# Tuning a minibinder against an HTH asnC-type protein

A loop phenylalanine, flanked by two acidic residues, marks this site on an HTH asnC-type domain-containing protein from Chromobacteriaceae. Beside it lies a helical surface of mixed nonpolar and charged side chains.

Target sequence: MPAPDNQKETEVADEYKLDELDLAIVEALGDNGRLSPSEIATRIGDISERTVRSRLAAMIENKLIYVGAMPDPSAVGASVLADVTIDVEPGKVSEVANRLVDFECINYVAITSGGQAIAMAMSAATNLELLEFVDTVIGKIPGVRATNVVILLSILKTFGWKTKSAEKLRAKLQNQQ

Starting binder sequence: GHPTFFLFFAGKLSPALKRKHRRFMKELQAKAERGEVTKEQARQKLLDFVREILPLADPEDGVEEVIVFVGESEPITVR

The predicted pose of the binder on its target:
Amino acid sequence: MPAPDNQKETEVADEYKLDELDLAIVEALGDNGRLSPSEIATRIGDISERTVRSRLAAMIENKLIYVGAMPDPSAVGASVLADVTIDVEPGKVSEVANRLVDFECINYVAITSGGQAIAMAMSAATNLELLEFVDTVIGKIPGVRATNVVILLSILKTFGWKTKSAEKLRAKLQNQQ
Amino acid sequence: GHPTFFLFFAGKLSPALKRKHRRFMKELQAKAERGEVTKEQARQKLLDFVREILPLADPEDGVEEVIVFVGESEPITVR
Repeated sequence: MPAPDNQKETEVADEYKLDELDLAIVEALGDNGRLSPSEIATRIGDISERTVRSRLAAMIENKLIYVGAMPDPSAVGASVLADVTIDVEPGKVSEVANRLVDFECINYVAITSGGQAIAMAMSAATNLELLEFVDTVIGKIPGVRATNVVILLSILKTFGWKTKSAEKLRAKLQNQQ
Repeated sequence: GHPTFFLFFAGKLSPALKRKHRRFMKELQAKAERGEVTKEQARQKLLDFVREILPLADPEDGVEEVIVFVGESEPITVR
């Protein structure tokens, strides 16, 4: 049998959605991003390497998953990480968000519900650099009414991964018991 | 005191250009700390550097603009 037909009755519409097999593949890669299709097939069981390879290729091509490396925050060296929320004039949210997504120092941008329309995260080498970016770049985008900056002192979990800081915190608490 | 300055890139720098940027900024900052460069000289060096590297960025995923900040002067946008 050639690769399973990934055409589904309802997915003639706009977007390919992950089925249970696709999710199992993603979960295996979440445990170890360097698993080969053969190793993934073995872990899931009762499927072929060819099927895994076909599904994985389709997911990447359709941008349903992104494959890369995520360093532990402590390994990146001395940098300032901050969450920034942005209050944006009604009618300007999409324009402001679009201006922000291209900046290299910005790691995350979301349009949010509620009183603050954009939530983002960024990194800078120093507090002064962070302040200047927020003041002179974000603050001068037409439609930005206010910004709120929260410096992240310790990241314990990010994109599902517990960090080294989380391990140290747990060890410290166990030693206090 | 000596001037402070930053470059903010909208777009993607290759690893080679990122390394060149870091080296340039380290050298310029060291000169500024030693008093070997004025605010206006730093501004010009930053602008010259940006104009040197912008053509080297990947046209498809490259840098489309750079915001140049020097001290308390108005930032300058370079495209």

All structures and binding effects here are model predictions, not experimental findings.

The binder had 79 residues, so every residue numbered 99 or above, including that phenylalanine, F103, is the target's. Lower numbers refer to the binder. Each candidate was made from the running best and compared with it.

## 1. F6Y/F9Q/G62E/P75A

On the first strand, F6 lay against L128, E129 and E132, and F9 shared a backbone hydrogen bond with E104. In the loops, P75 touched T136, while G62 had no steady partner.

The candidate was predicted to bind more weakly and was dropped. It could not be placed reliably on the target, and no single change could be blamed.

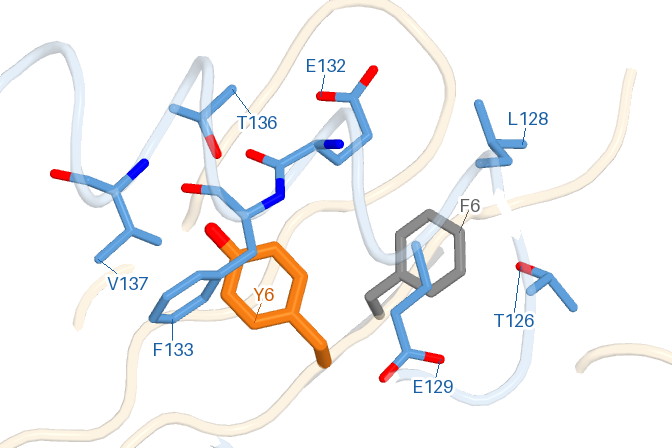
F6Y overlaid on the earlier pose near L128, E129 and E132, with the old side chain gray, the new one orange and target residues blue. Here and below, any dashes link polar atoms that lie close in one sampled model; some don't hold up in repeat predictions, and the text doesn't count them.

## 2. F8R/F9L/A10H/F69W

F8 rested on E129, F133 and V137, F9 bonded to E104, and A10 touched F103. On the second strand, F69 met E132.

These changes were computed to be unfavorable, and the binding geometry was uncertain. Placing polar side chains against nonpolar ones may have contributed.

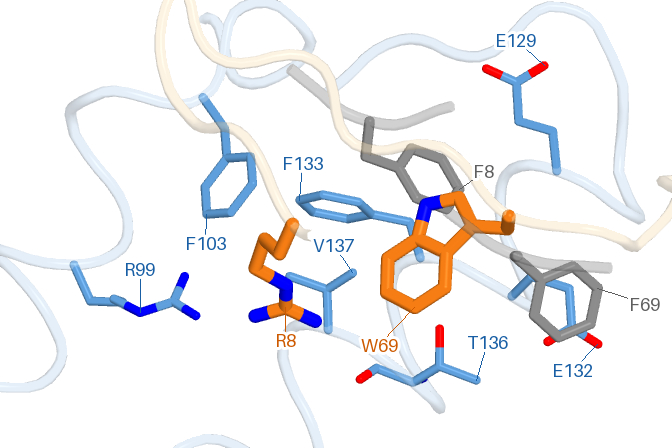
F8R and F69W overlaid on the earlier pose near E129, E132, F133 and V137.

## 3. F9I

F9 held E104 through its backbone. With isoleucine there, the binder was predicted to bind more tightly and became the running best.

The hydrogen bond remained, while F8 gained contact with F103 and A10 with D102. Beta-branched isoleucine favors strands and perhaps steadied this one against the target loop.

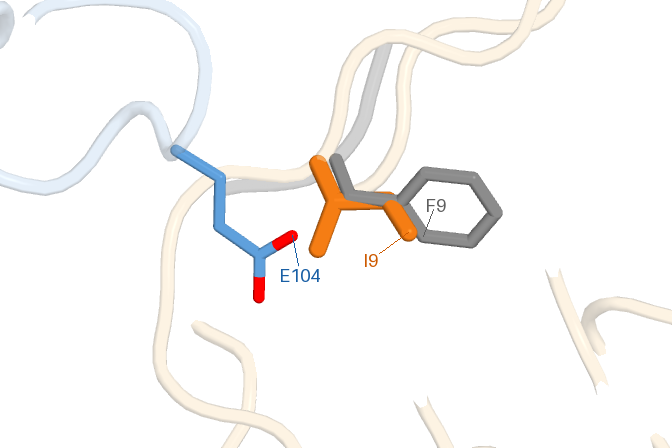
F9I beside target E104.

## 4. E52K/E65F

E52, in the second helix, had no steady contact, while E65, on the second strand, formed a salt bridge with R99. The candidate was expected to be a much stronger binder, and both changes were kept.

Neither new residue held the target, but the binder shifted. E64 moved from its like-charge encounter with D102 into a salt bridge with R99, V66 met F103, and K18 settled against E104. T4 left L128, and F8 left F103. Reduced negative charge plausibly suited this acidic site, though neither change was tested alone.

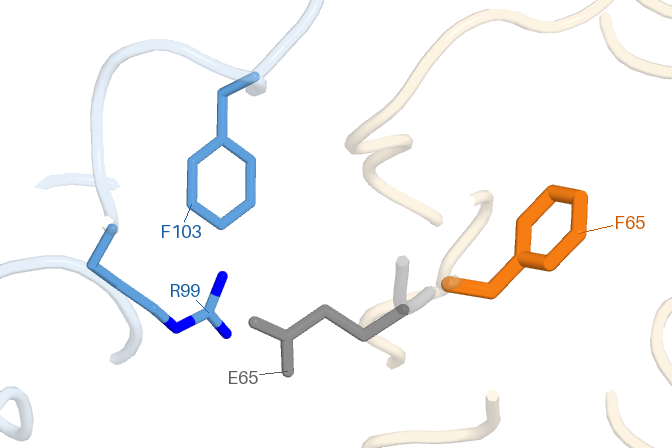
E65F near target R99 and F103.

## 5. K18Y/V66F/V68I/S73Y

K18, in the first helix, formed a salt bridge with E104. On the second strand, V66 touched F103, and V68 touched E132 and T136. Loop residue S73 grazed T136 and K140.

The combination was predicted to bind more weakly. F66 and I68 reached V137 and Y73 met K140, but Y18 lost E104, F8 lost V137 and E64 lost R99. Two broken salt bridges may have outweighed the added packing.

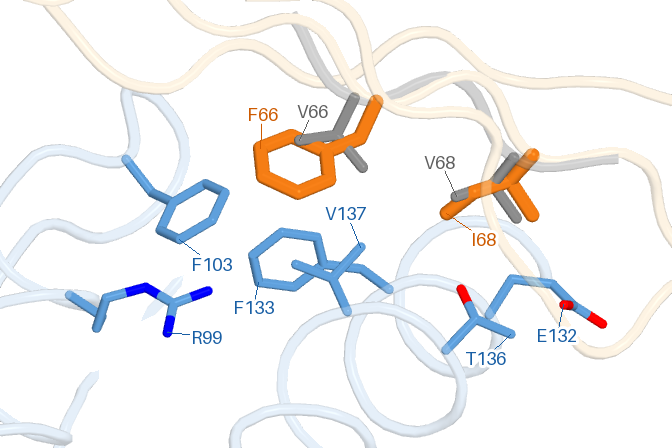
V68I and V66F near target F103, E132, T136 and V137.

## 6. S73Y/P75H

S73 only brushed T136 and K140, whereas P75 sat against T136. The pair was computed to be strongly unfavorable.

Y73 now leaned on T136, H75 made only glancing contacts, and E74 lost its salt bridge to K140. Removing the rigid proline may have loosened the loop, although tyrosine could also have contributed.

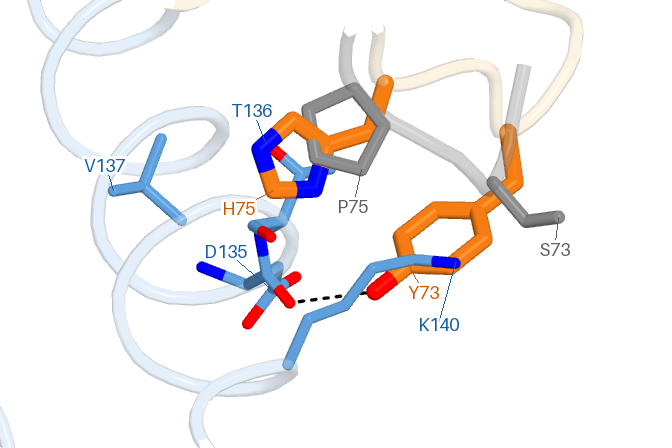
S73Y and P75H near target T136, V137 and K140.

## 7. A10I

A10 touched D102 and F103. Predicted binding was about the same with isoleucine, so alanine stayed.

I10 kept both partners, and the extra bulk found no new ones. The E64 and E74 salt bridges disappeared without an evident net cost.

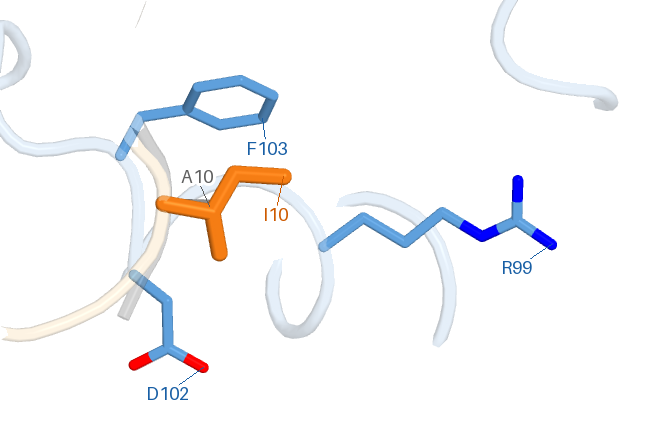
A10I beside target D102 and F103.

## 8. T77I

T77, on the third strand, had no lasting target contact. The change was computed to be roughly neutral and was not kept. Isoleucine also found no partner, the likely reason it mattered little.

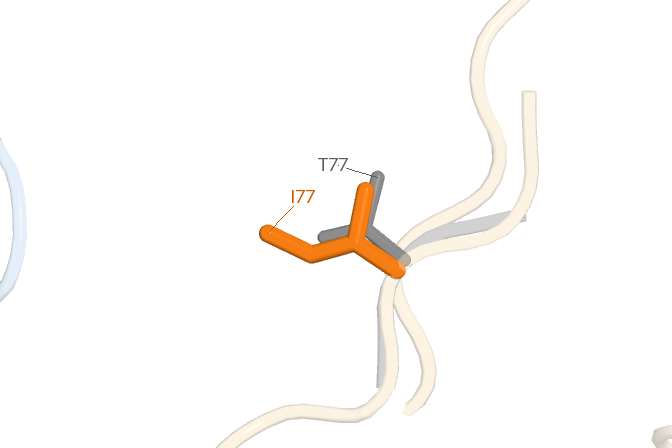
T77I, with no target residue close enough to draw.

## 9. F8I

The F8 ring spanned E129, F133 and V137. This candidate was expected to be a much weaker binder.

I8 touched only F103 and F133, and V66 and V68 lost their packing. A shorter, branched side chain apparently could not fill the ring's place, despite being hydrophobic.

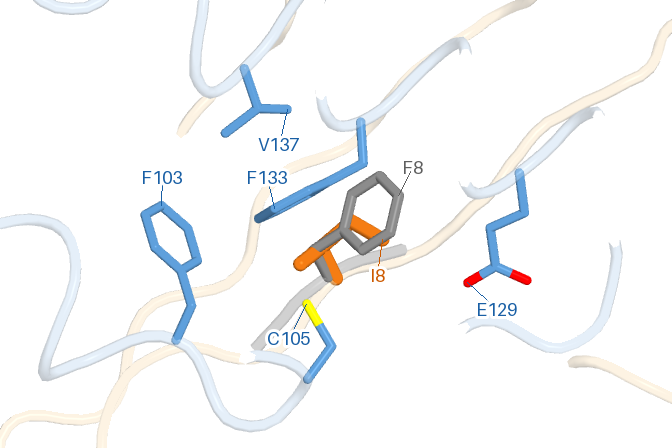
F8I among target F103, E129, F133 and V137.

## 10. P75D

P75 rested on T136. With aspartate, the binder was predicted to bind far more weakly.

No dependable complex emerged to explain why. Losing proline's backbone constraint and nonpolar surface was one possible cause, and added negative charge another.

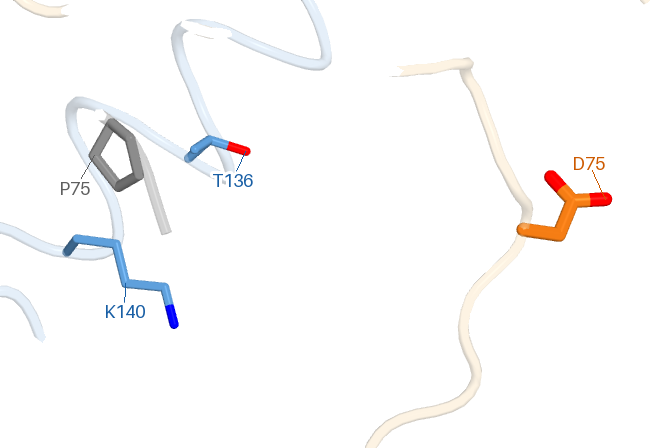
P75D overlaid on the earlier pose near T136 and K140.

## 11. I9H/V68R

I9 both touched E104 and bonded to its backbone, while V68 lay against E132 and T136. Together, the changes were computed to be highly unfavorable.

H9 kept its contacts, R68 added a salt bridge with E132, and S73 gained a hydrogen bond to K140. However, K18 lost its packing on E104, and E64 its bridge to R99. Replacing two nonpolar, strand-favoring residues perhaps cost more than the new polar contacts returned.

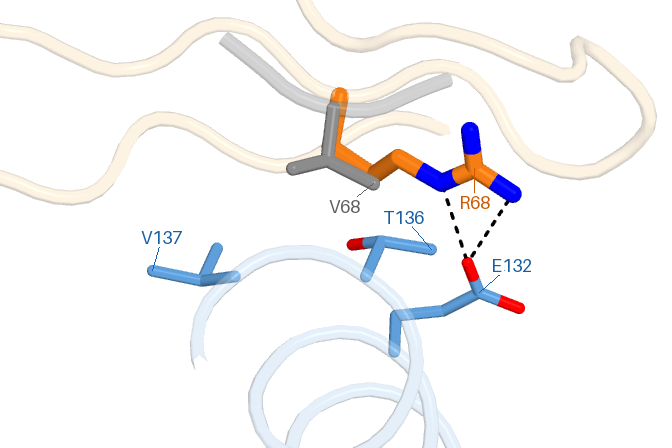
V68R near target E132, T136 and V137.

## 12. F6H

F6 covered L128, E129 and E132. The histidine candidate was predicted to bind much more weakly.

H6 retained the glutamates but lost L128, suggesting that a smaller, polar ring could not supply the hydrophobic contact.

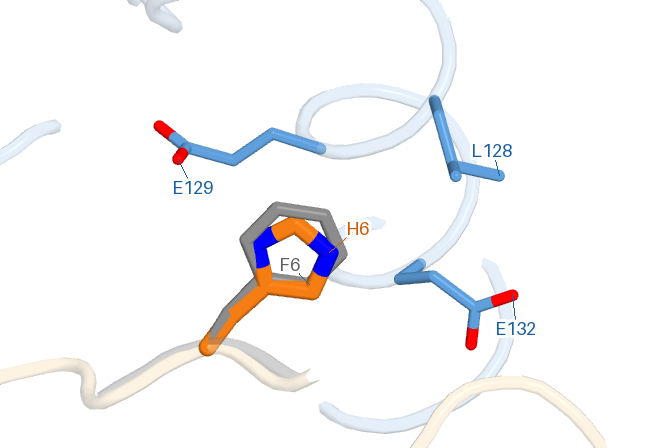
F6H beside target L128, E129 and E132.

## 13. G11K

G11, just past the first strand, shared a backbone hydrogen bond with D102. Lysine was expected to make a weaker binder.

The bond survived and F8 gained F103, so the contacts did not explain the loss. Glycine may allow a turn geometry that lysine strains.

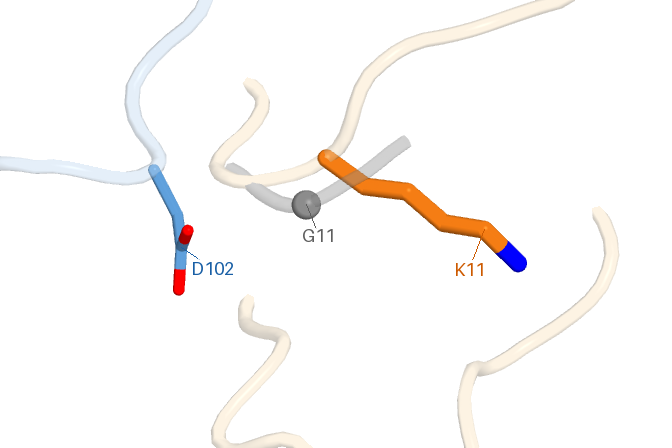
G11K beside target D102.

## 14. A10I/H21Q/E33A/V50A

A10 touched D102 and F103, while helix residues H21, E33 and V50 had no steady target partners. The candidate was predicted to bind more tightly, and all four changes were carried forward.

I10 kept the same partners, the three helix positions stayed out of contact, and E64 lost R99. Since A10I alone had been neutral, the helix changes probably helped indirectly, perhaps through folding or charge.

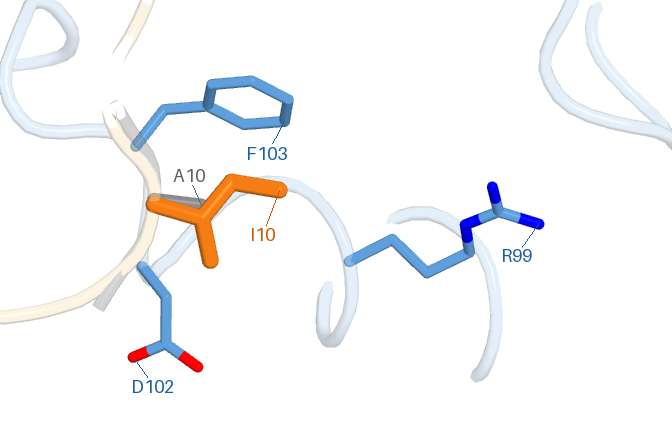
A10I near target R99, D102 and F103.

## 15. I10M

I10 lay against D102 and F103. Methionine left predicted binding essentially unchanged and was not adopted.

M10 also reached R99, and V66 gained V137. These extra contacts apparently added little.

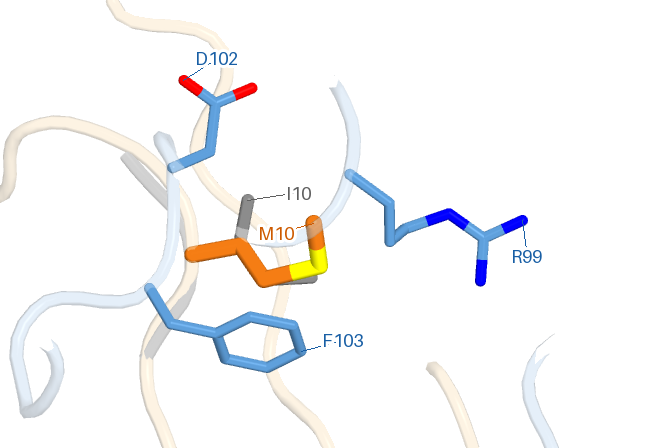
I10M near target R99, D102 and F103.

## 16. F6K

F6 still rested on L128, E129 and E132. Lysine was computed to be very unfavorable.

K6 touched only E129 and formed no salt bridge. K18 also lost its packing on E104, and E74 its bridge to K140. As with histidine, leaving L128 was a likely cost, despite the nearby acids.

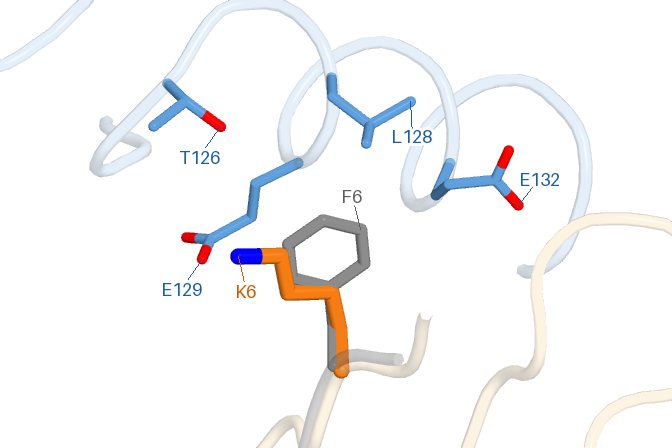
F6K beside target L128, E129 and E132.

## 17. F8K

F8 contacted E129, F133 and V137. The lysine candidate was expected to be a far weaker binder.

K8 formed a salt bridge with E129 and touched C105 and F133, but lost V137. F6 traded L128 for F133, P75 reached V137, and V68 lost both partners. As with F8I, the ring seemed necessary to seat the neighboring strand.

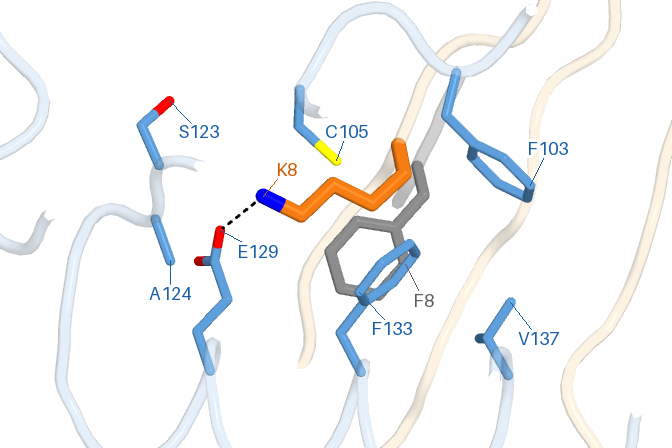
F8K among target C105, E129, F133 and V137.

## 18. I10A

I10 touched D102 and F103. Returning to alanine was computed to be about neutral, so the running best stood.

A10 kept both contacts, E64 regained R99, V66 met V137, and R79 came near the like-charged R99. This supported the inference that candidate 14 owed its gain to the helix changes.

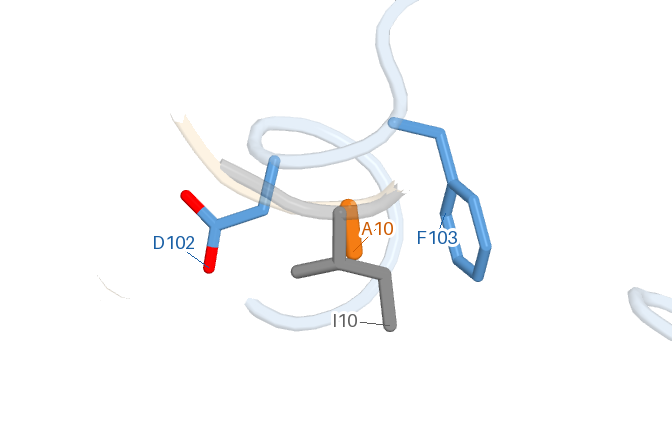
I10A beside target D102 and F103.

## What the target wants from a binder

The best design was candidate 14, carrying F9I/A10I/H21Q/E33A/V50A/E52K/E65F. It was predicted to bind much more tightly than the start, with a confidently modelled interface.

Final sequence: GHPTFFLFIIGKLSPALKRKQRRFMKELQAKAARGEVTKEQARQKLLDFARKILPLADPEDGVEFVIVFVGESEPITVR

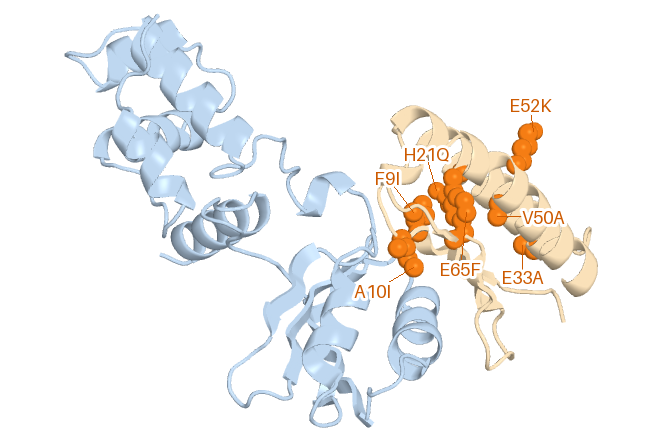
The final complex, with the target pale blue, the binder pale orange and side chains that differ from the start as orange spheres.

The predictions favored phenylalanine at binder positions 6 and 8, covering target L128 and the F133 and V137 patch respectively. Along the target loop, they favored isoleucine at 9 and glycine at 11, whose backbones bonded to E104 and D102. Position 10, against F103, accepted alanine, isoleucine or methionine.

Compact nonpolar V68, V70 and P75 completed the packing on the helical surface, while K18 and E74 supplied salt bridges to E104 and K140. Less negative charge elsewhere accompanied two predicted gains, though its effect was never isolated.

The predictions argued against replacing either phenylalanine, G11 or P75, and against trading nonpolar packing for a positive charge simply because a target glutamate lay nearby.